User: The target is the MJ0042 family finger-like domain-containing protein from Alphaproteobacteria.

Target sequence: MIDEKVKIKCTKCSQVFRERAQRIRNGFQTNCQHCNRLITFDVSSEDRNIRRALMSAKEIRATLEARPKAESVPQASAGDRSQF

Starting minibinder: SSPREEARAALREQMRAQKADPRIFRRNLEYFFRVLGDPNASPEALEEARLLAESQYDMARNMLAAQGLPEVIRRLSKREILEVLLEVAEELS

Predicted complex (target, then binder):
């Protein structure tokens, strides 16, 4: 499980909050924890902070994926559809 | 039904109020439902789709709460809320 977080700066209120790298993927949307504005993580975003967060999260996930592959065969336990 | 129609109206109003881009919601939810219906989807695709759907569900819950509809959240399943969100996103696209 990817537990590392990435810092996100809201361009409306300038406050910083953290979000798990696992969740920060192209298409991810969340509300700023301070001002509640909608923040959309899109690879084509004009916001440099959003593009940087996407890249950082991708790098974190790639690093952790490489380590588990070197040690063992990945498990597919997260493929359960029943929660929907 | 009444809870579903209340959710639809609330989500429409909130997407407009937040100036949300309905195409992002539509893209995410179409991907999720496509993966959910694919018996050959890889575990990796299922996990990615699940995470995107969870983010969309969190947004929908926040939108419904902002419209004062906590009972709607309890009366509809997560899947039903995501279906309504997709319908609204299609309408506004």
């Amino acid at each position: 499980m990817i537990d590392e977080k990435v810092k996100i700066k809201c361009t409306k209120c300038s406050q910083v909050f953290r979000e798990r790298a696992q969740r920060i993927r192209n298409g991810f949307q969340t509300n700023c924890q301070h001002c509640n504005r909608l923040i959309t993580f899109d690879v084509s975003s004009e916001d440099r902070n959003i593009r940087r967060a996407l890249m950082s999260a991708k790098e974190i996930r790639a690093t952790l994926e490489a380590r588990p592959k070197a040690e063992s065969v990945p498990q597919a336990s997260a493929g359960d559809r029943s929660q929907f | 039904s009444s809870p579903r129609e209340e959710a639809r109206a609330a989500l429409r109003e909130q997407m407009r109020a937040q100036k949300a881009d309905p195409r992002i919601f539509r893209r995410n939810l179409e991907y999720f439902f496509r993966v959910l219906g694919d018996p050959n989807a890889s575990p990796e695709a299922l996990e990615e789709a699940r995470l995107l759907a969870e983010s969309q569900y969190d947004m929908a819950r926040n939108m419904l709460a902002a419209q004062g509809l906590p009972e709607v959240i309890r009366r509809l399943s997560k899947r039903e809320i995501l279906e309504v969100l997709l319908e609204v996103a299609e309408e506004l696209s």

Expert: Every structure and outcome here reflects a computed prediction of the interface, not a laboratory measurement.

User: Gln67, in the binder's third helix, makes no steady contact with the target. Explain what glutamate in its place does to binding.

Expert: It leaves predicted binding essentially unchanged. Glu67 also stays clear of the target, so its charge probably has little to act on. The starting design remains the parent.

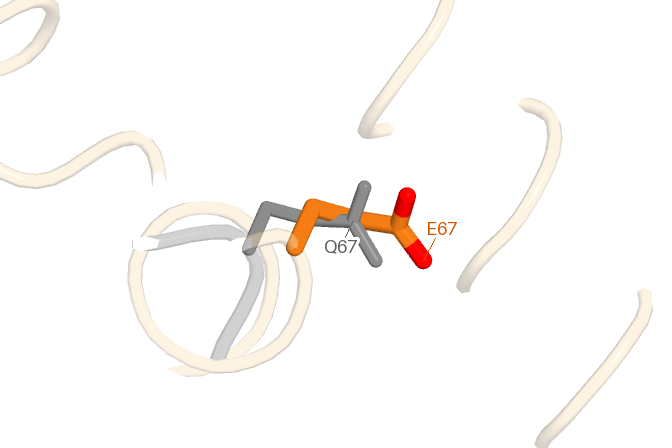
Glutamate in place of Gln67, with no target residue near enough to draw; close-ups show old side chains in gray, new ones in orange and target residues in blue. Throughout, dashed lines are the polar contacts of just the one model drawn; the text goes by what most predictions agree on, which may be fewer bonds.

User: Phe32, in the second helix, packs against the target's Phe84. Tyrosine in its place: keep or toss?

Expert: Either, as modelled binding is about the same, so the parent stays. Tyr32 only grazes Phe84, and the binder's contacts from Leu36 and Asp38 to the target's Arg81, and from Leu46 to its Gly79, disappear. These seem to be dispensable.

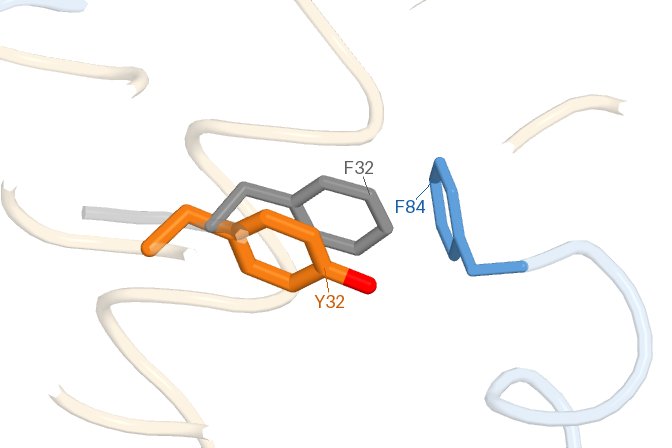
Tyrosine in place of Phe32, beside the target's Phe84.

User: Leu51, in the third helix, rests against the target's Gln22 and Arg25. Does a mutant with lysine there hold on more tightly?

Expert: Seemingly not; its predicted grip loosens sharply, and it is dropped. No reliable bound arrangement emerges, so new contacts cannot be described. Plausibly, lysine trades hydrophobic packing for a positive charge near the target's Arg23 and Arg25.

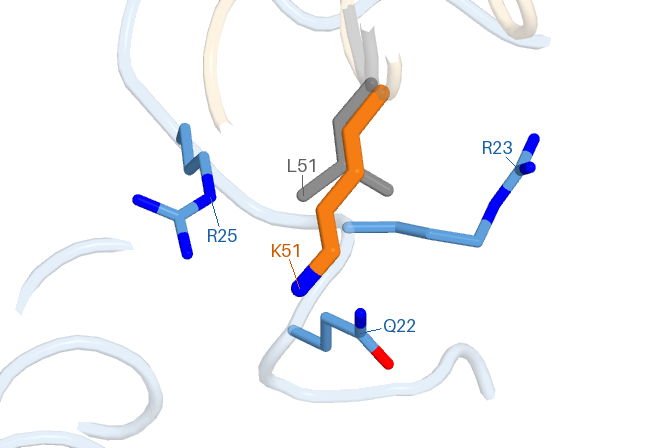
Lysine in place of Leu51, overlaid on the parent's pose with the target's Gln22, Arg23 and Arg25.

User: Arg27, in the second helix, forms a salt bridge with the target's Asp42, while Pro43, in the third, has no steady contact. With alanine in place of Arg27 and methionine in place of Pro43, is binding tighter or looser?

Expert: Far looser in the prediction, so neither is kept. Ala27 loses the bridge, and Met43 just brushes the target's Ala78. The binder's Glu44 nears the like-charged Glu65 of the target, and its Leu46, Leu52 and Gln56 lose contacts. The broken bridge is a natural suspect, but removing proline could also alter the helix, and this mutant cannot separate the two.

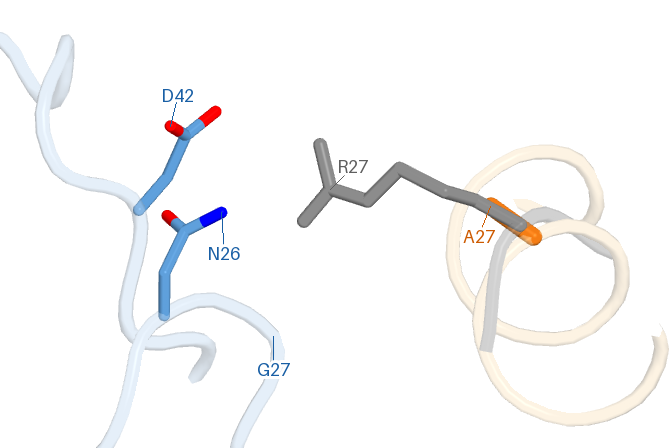
Alanine in place of Arg27, with the target's Asn26, Gly27 and Asp42.

User: Leu46, in the third helix, lies against the target's Gly79 and Arg81. Does the binder do better with tryptophan there?

Expert: Yes, predicted binding is better, and this becomes the parent. Trp46 packs against the target's Arg81 and Phe84. The binder's Leu36 and Arg79 also reach Phe84, and its Gln18 replaces its Asn62 in hydrogen bonding to the target's Asn31. The broad indole ring probably offers more surface to the target's C-terminal tail, suiting both arginine and phenylalanine.

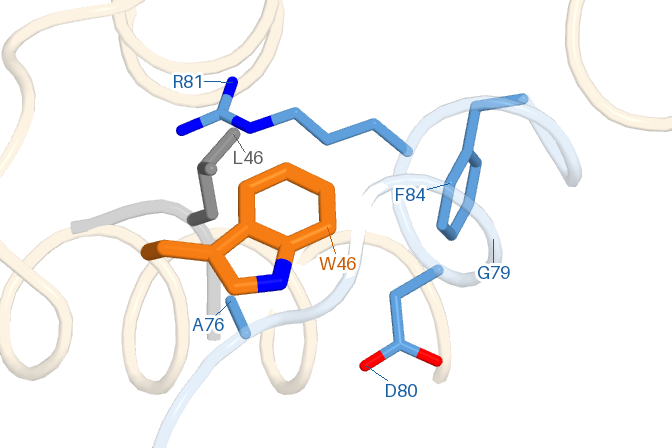
Tryptophan in place of Leu46, with the target's Gly79, Arg81 and Phe84.

User: Does histidine in place of that Trp46, which touches the target's Arg81 and Phe84, compromise recognition?

Expert: Yes, modelled recognition suffers, so tryptophan stays. His46 makes no lasting contact, the binder's Leu36 lets go of both those target residues, and its Gln18 loses its hydrogen bond. A smaller, more polar ring apparently cannot supply the same packing surface.

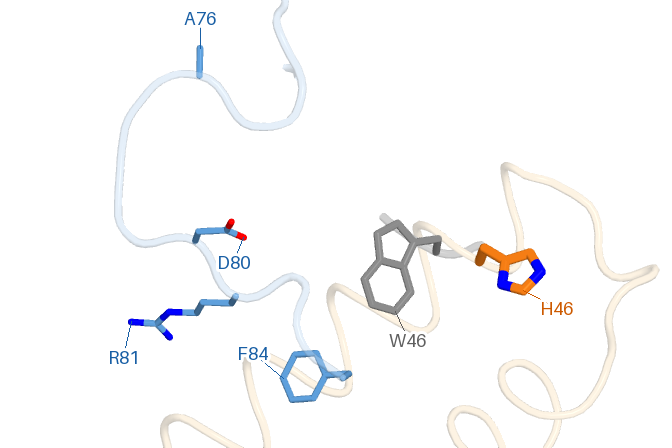
Histidine in place of Trp46, with the target's Arg81 and Phe84.

User: Glu48, in the third helix, hardly touches the target's Arg25. Explain what alanine in its place does to binding.

Expert: Predicted binding stays much the same, as does the parent. Ala48 packs against Arg25, and losing the negative charge costs nothing evident, suggesting that the glutamate contributes little here.

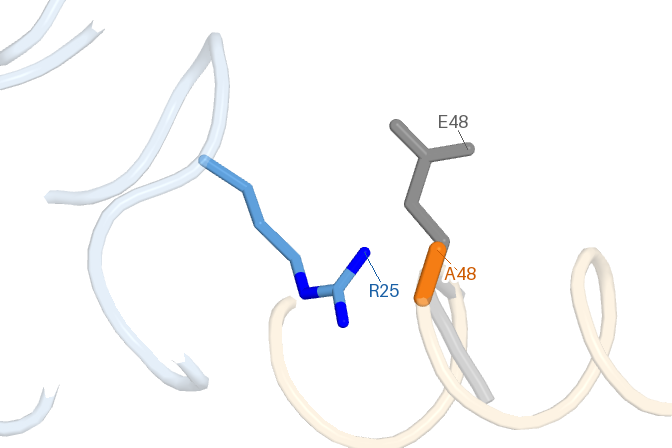
Alanine in place of Glu48, beside the target's Arg25.

User: Arg50, also in the third helix, leans on the target's Phe84. Histidine in its place: keep or toss?

Expert: Either; computed binding is unaffected, and the parent keeps arginine. His50 packs against the target's Gly79 and Phe84, and the binder's Asn62 regains its hydrogen bond to the target's Asn31. A full positive charge seems unnecessary at this position.

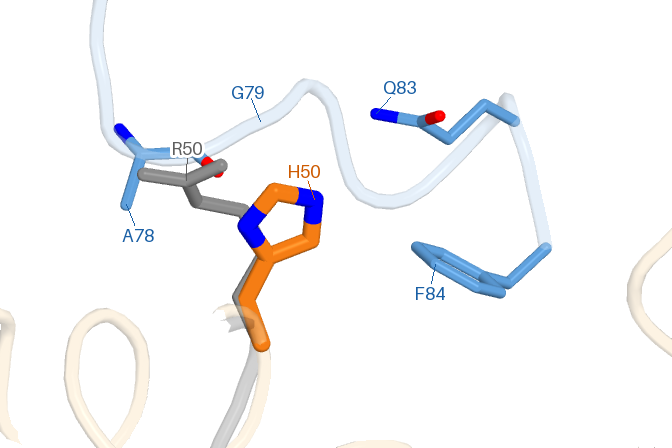
Histidine in place of Arg50, with the target's Gly79 and Phe84.

User: Ile24, in the second helix, sits against the target's Gln29 and Thr40. Does a mutant with alanine there hold on more tightly?

Expert: Seemingly not; its modelled grip is far weaker, and it is discarded. Ala24 scarcely reaches either residue. Isoleucine's branched hydrocarbon probably fills space over these target strands that a methyl group leaves empty.

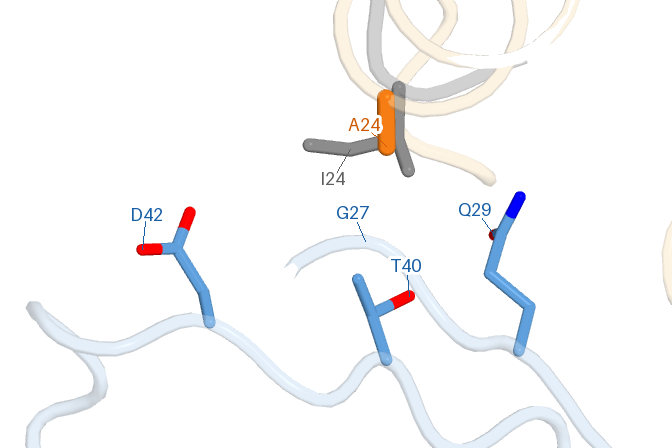
Alanine in place of Ile24, with the target's Gln29 and Thr40.

User: Gln56, in the third helix, hydrogen bonds to the target's Gln29. With asparagine in its place, is binding tighter or looser?

Expert: Tighter, by the prediction, making this the new parent. Asn56 only skims Gln29, but the binder gains contacts elsewhere: Ile24 packs against the target's Gly27, Glu48 against its Arg25, and Asn62 hydrogen bonds to its Asn31. The shorter side chain may let the helices settle closer, outweighing the lost bond.

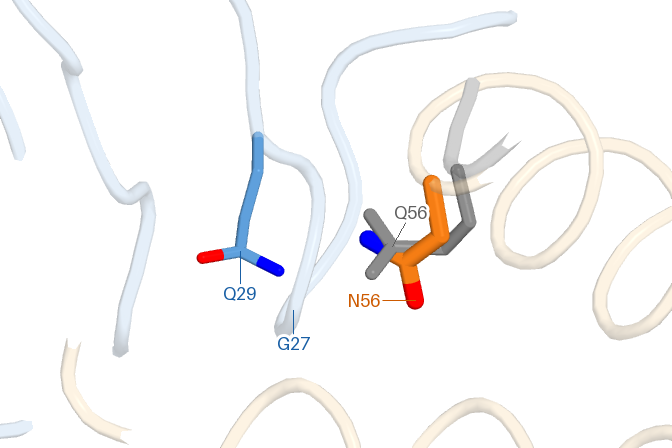
Asparagine in place of Gln56, with the target's Gly27 and Gln29.

User: Glu30, in the second helix, has no steady contact, and Leu51 now packs against the target's Gln22. Is binding better with arginine in place of Glu30 and isoleucine in place of Leu51?

Expert: No, it is predicted to be about the same, and neither is carried forward. Arg30 stays off the target. Ile51 touches the target's Gln22, Arg23 and Arg25, while the binder's Ile24 slips off the target's Gly27. The gain and loss may offset each other.

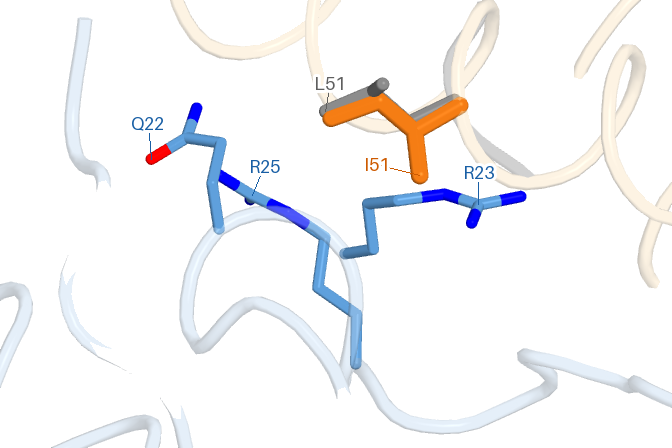
Isoleucine in place of Leu51, with the target's Gln22, Arg23 and Arg25.

User: In this parent, Arg50 packs against the target's Gly79 and Phe84. Does glutamate in its place compromise recognition?

Expert: Yes, predicted recognition worsens, so arginine stays. Glu50 still touches Phe84 and hydrogen bonds to the target's Gln83, and the binder's Glu47 gains a salt bridge with the target's Arg25. However, the binder's Ile24, Leu36 and Trp46 all lose contacts. Since histidine is tolerated, the trouble may be a negative charge unsettling the neighboring packing.

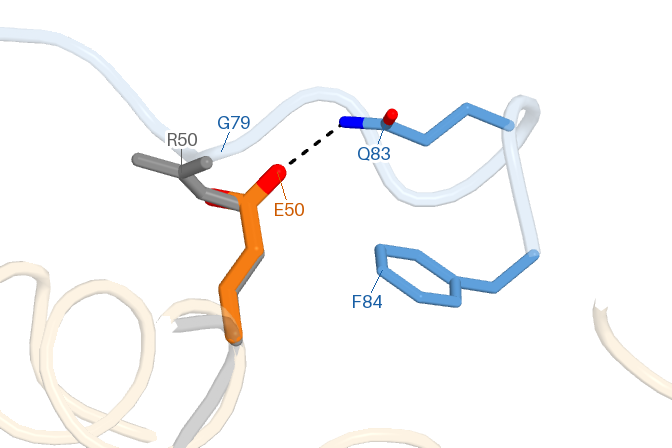
Glutamate in place of Arg50, with the target's Gly79, Gln83 and Phe84.

User: Explain what isoleucine in place of Leu51, the residue against the target's Gln22, does on its own.

Expert: It leaves modelled binding about the same, and the parent stands. Ile51 again spreads across the target's Gln22, Arg23 and Arg25. Unlike lysine, it keeps the position hydrophobic, which probably explains why it is tolerated.

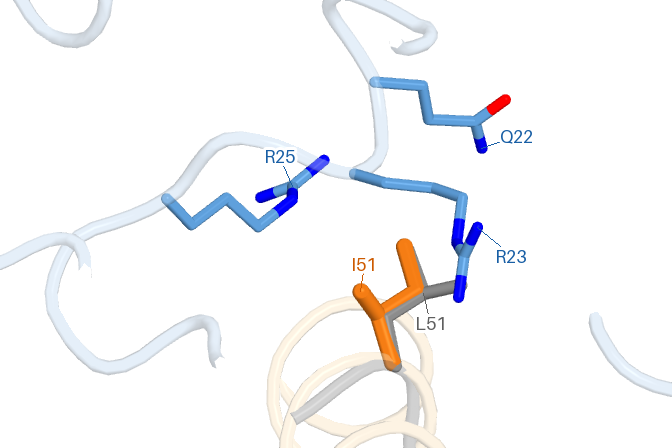
Isoleucine alone in place of Leu51, with the target's Gln22, Arg23 and Arg25.

User: Leu29, in the second helix, has no steady contact. Histidine in its place, together with isoleucine in place of Leu51 beside the target's Gln22: keep or toss?

Expert: Keep; predicted binding improves, and both enter the parent. Ile51 now reaches the target's Phe28 as well as Gln22, Arg23 and Arg25. The binder's Gln18 hydrogen bonds to the backbone of the target's Asn36 and Leu38, while its Leu36 and Trp46 give up some contacts with the target's tail. Isoleucine alone is neutral, so His29 seems to matter, by itself or in combination. It makes no steady contact, so any effect is presumably indirect.

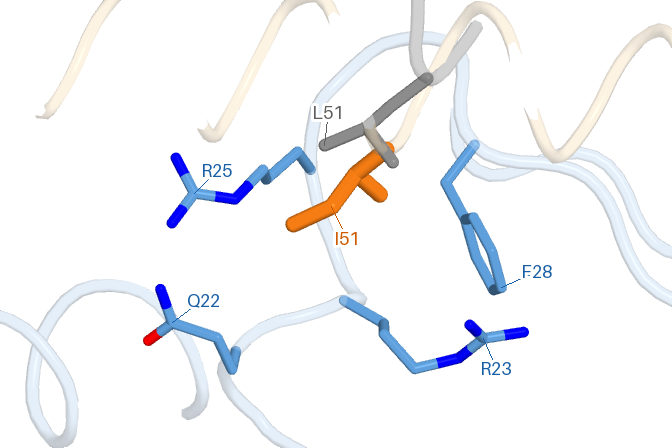
Isoleucine in place of Leu51, with the target's Gln22, Arg23, Arg25 and Phe28.

User: Glu54, in the third helix, just grazes the target's Phe84. Does a mutant with tyrosine there hold on more tightly?

Expert: Seemingly not; its computed grip stays similar, so it is not adopted. Tyr54 does pack against Phe84, but other binder residues already cover that ring, perhaps leaving little to gain.

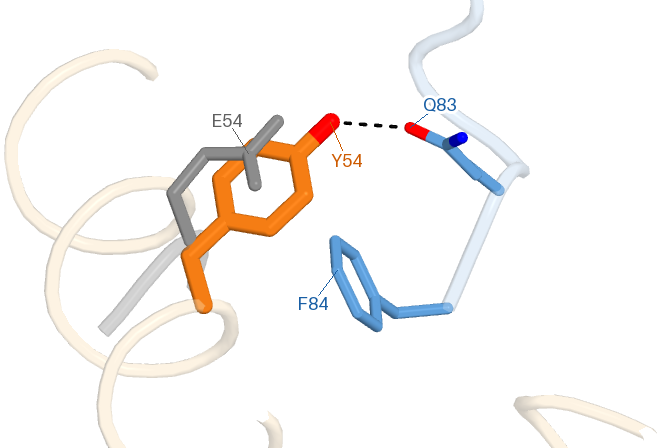
Tyrosine in place of Glu54, with the target's Gln83 and Phe84.

User: Leu36, in the second helix, packs against the target's Arg81. With aspartate in its place, is binding tighter or looser?

Expert: Neither; predicted affinity roughly matches the parent, which stays. Asp36 keeps the packing and adds a salt bridge to Arg81. The binder's Phe32 also reaches that arginine, and its Asp58 pairs with the target's Arg23. Such charge pairs may only repay the cost of shedding water.

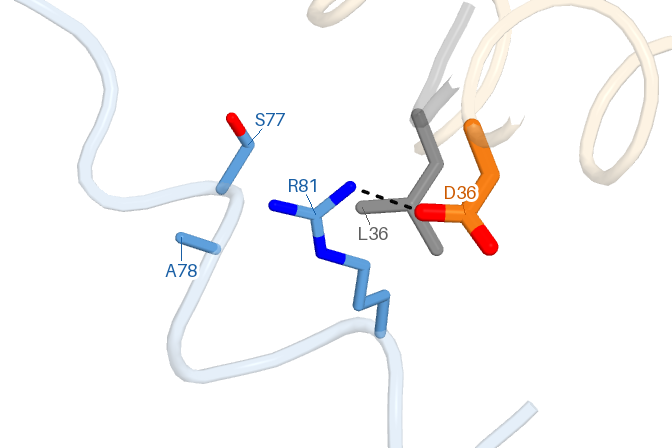
Aspartate in place of Leu36, with the target's Ser77, Ala78 and Arg81.

User: Leu52, in the third helix, covers the target's Gly27 and Phe28. Is binding better with arginine there?

Expert: No, it is predicted to be worse, and leucine stays. Arg52 leaves Phe28, packing against the target's Asn26 and Gly27 and hydrogen bonding to the Asn26 backbone. The binder's Glu44 gains a salt bridge with the target's Arg61, but its Gln18 loses its backbone bonds and its Ile51 leaves the target's Gln22. A long, charged side chain probably fits this nonpolar patch poorly.

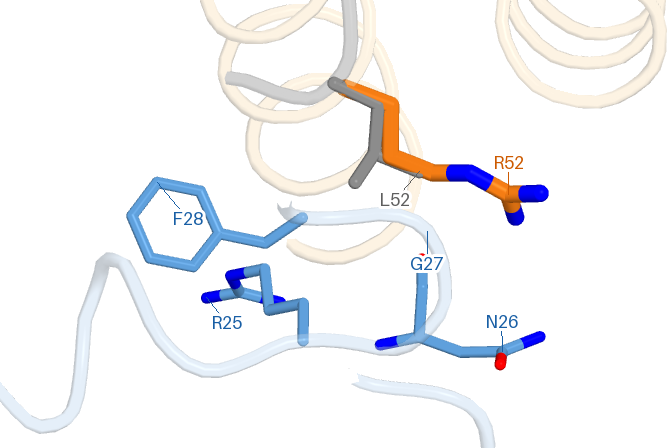
Arginine in place of Leu52, with the target's Asn26, Gly27 and Phe28.

User: Ala17, in the first helix, has no steady contact, and Phe32 packs against the target's Phe84. Do valine in place of Ala17 and glutamate in place of Phe32 compromise recognition?

Expert: No, modelled recognition is about the same, and the parent is retained. Neither new residue holds a contact, and the binder's Gln18 loses its bond to the target's Asn36. As with tyrosine earlier, this suggests that position 32 need not pack against Phe84.

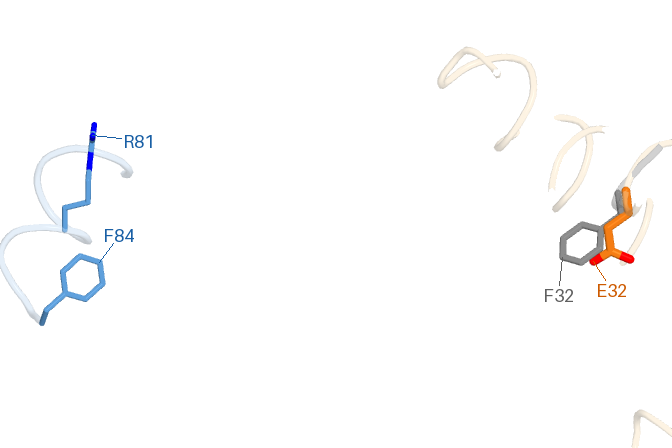
Glutamate in place of Phe32, with the target's Arg81 and Phe84.

User: Which design comes out best overall?

Expert: The one with histidine in place of Leu29, tryptophan in place of Leu46, isoleucine in place of Leu51 and asparagine in place of Gln56. It is predicted to bind far better than the starting design, with a confidently modelled interface.

Final sequence: SSPREEARAALREQMRAQKADPRIFRRNHEYFFRVLGDPNASPEAWEEARILAESNYDMARNMLAAQGLPEVIRRLSKREILEVLLEVAEELS

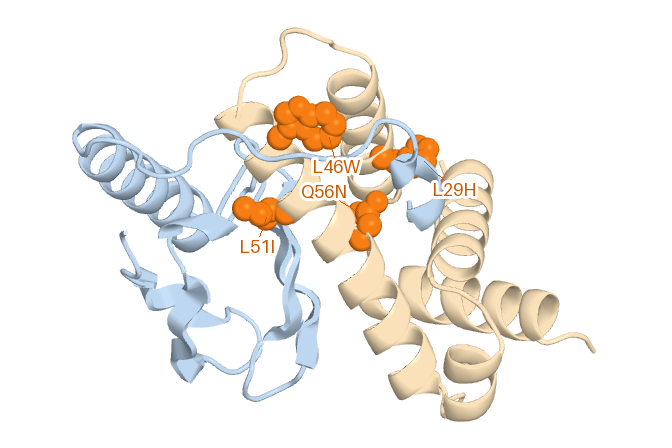
The final complex, with the target in pale blue, the binder in pale orange and side chains that differ from the start as orange spheres.

User: What does this target want from a binder?

Expert: The predictions favor hydrophobic packing on the target's strands and the residues just before them: Ile24 over the target's Gly27, Gln29 and Thr40, Leu52 over its Gly27 and Phe28, and isoleucine or leucine at 51 beside its Gln22 and Arg25. They prefer asparagine to glutamine at 56, and His29 when paired with Ile51. Tryptophan is favored at 46, although its partner shifts to the target's Ala76 in the final model.

Around that core, the binder's Gln18 bonds to the target's backbone and its Arg27 pairs with the target's Asp42, though neither is tested alone. Binder positions 32, 36, 48, 54 and 67 tolerate the substitutions tried, and an extra salt bridge does not ensure a gain. The predictions argue against shrinking Ile24, placing positive charges at 51 or 52, and using glutamate at 50 or histidine at 46.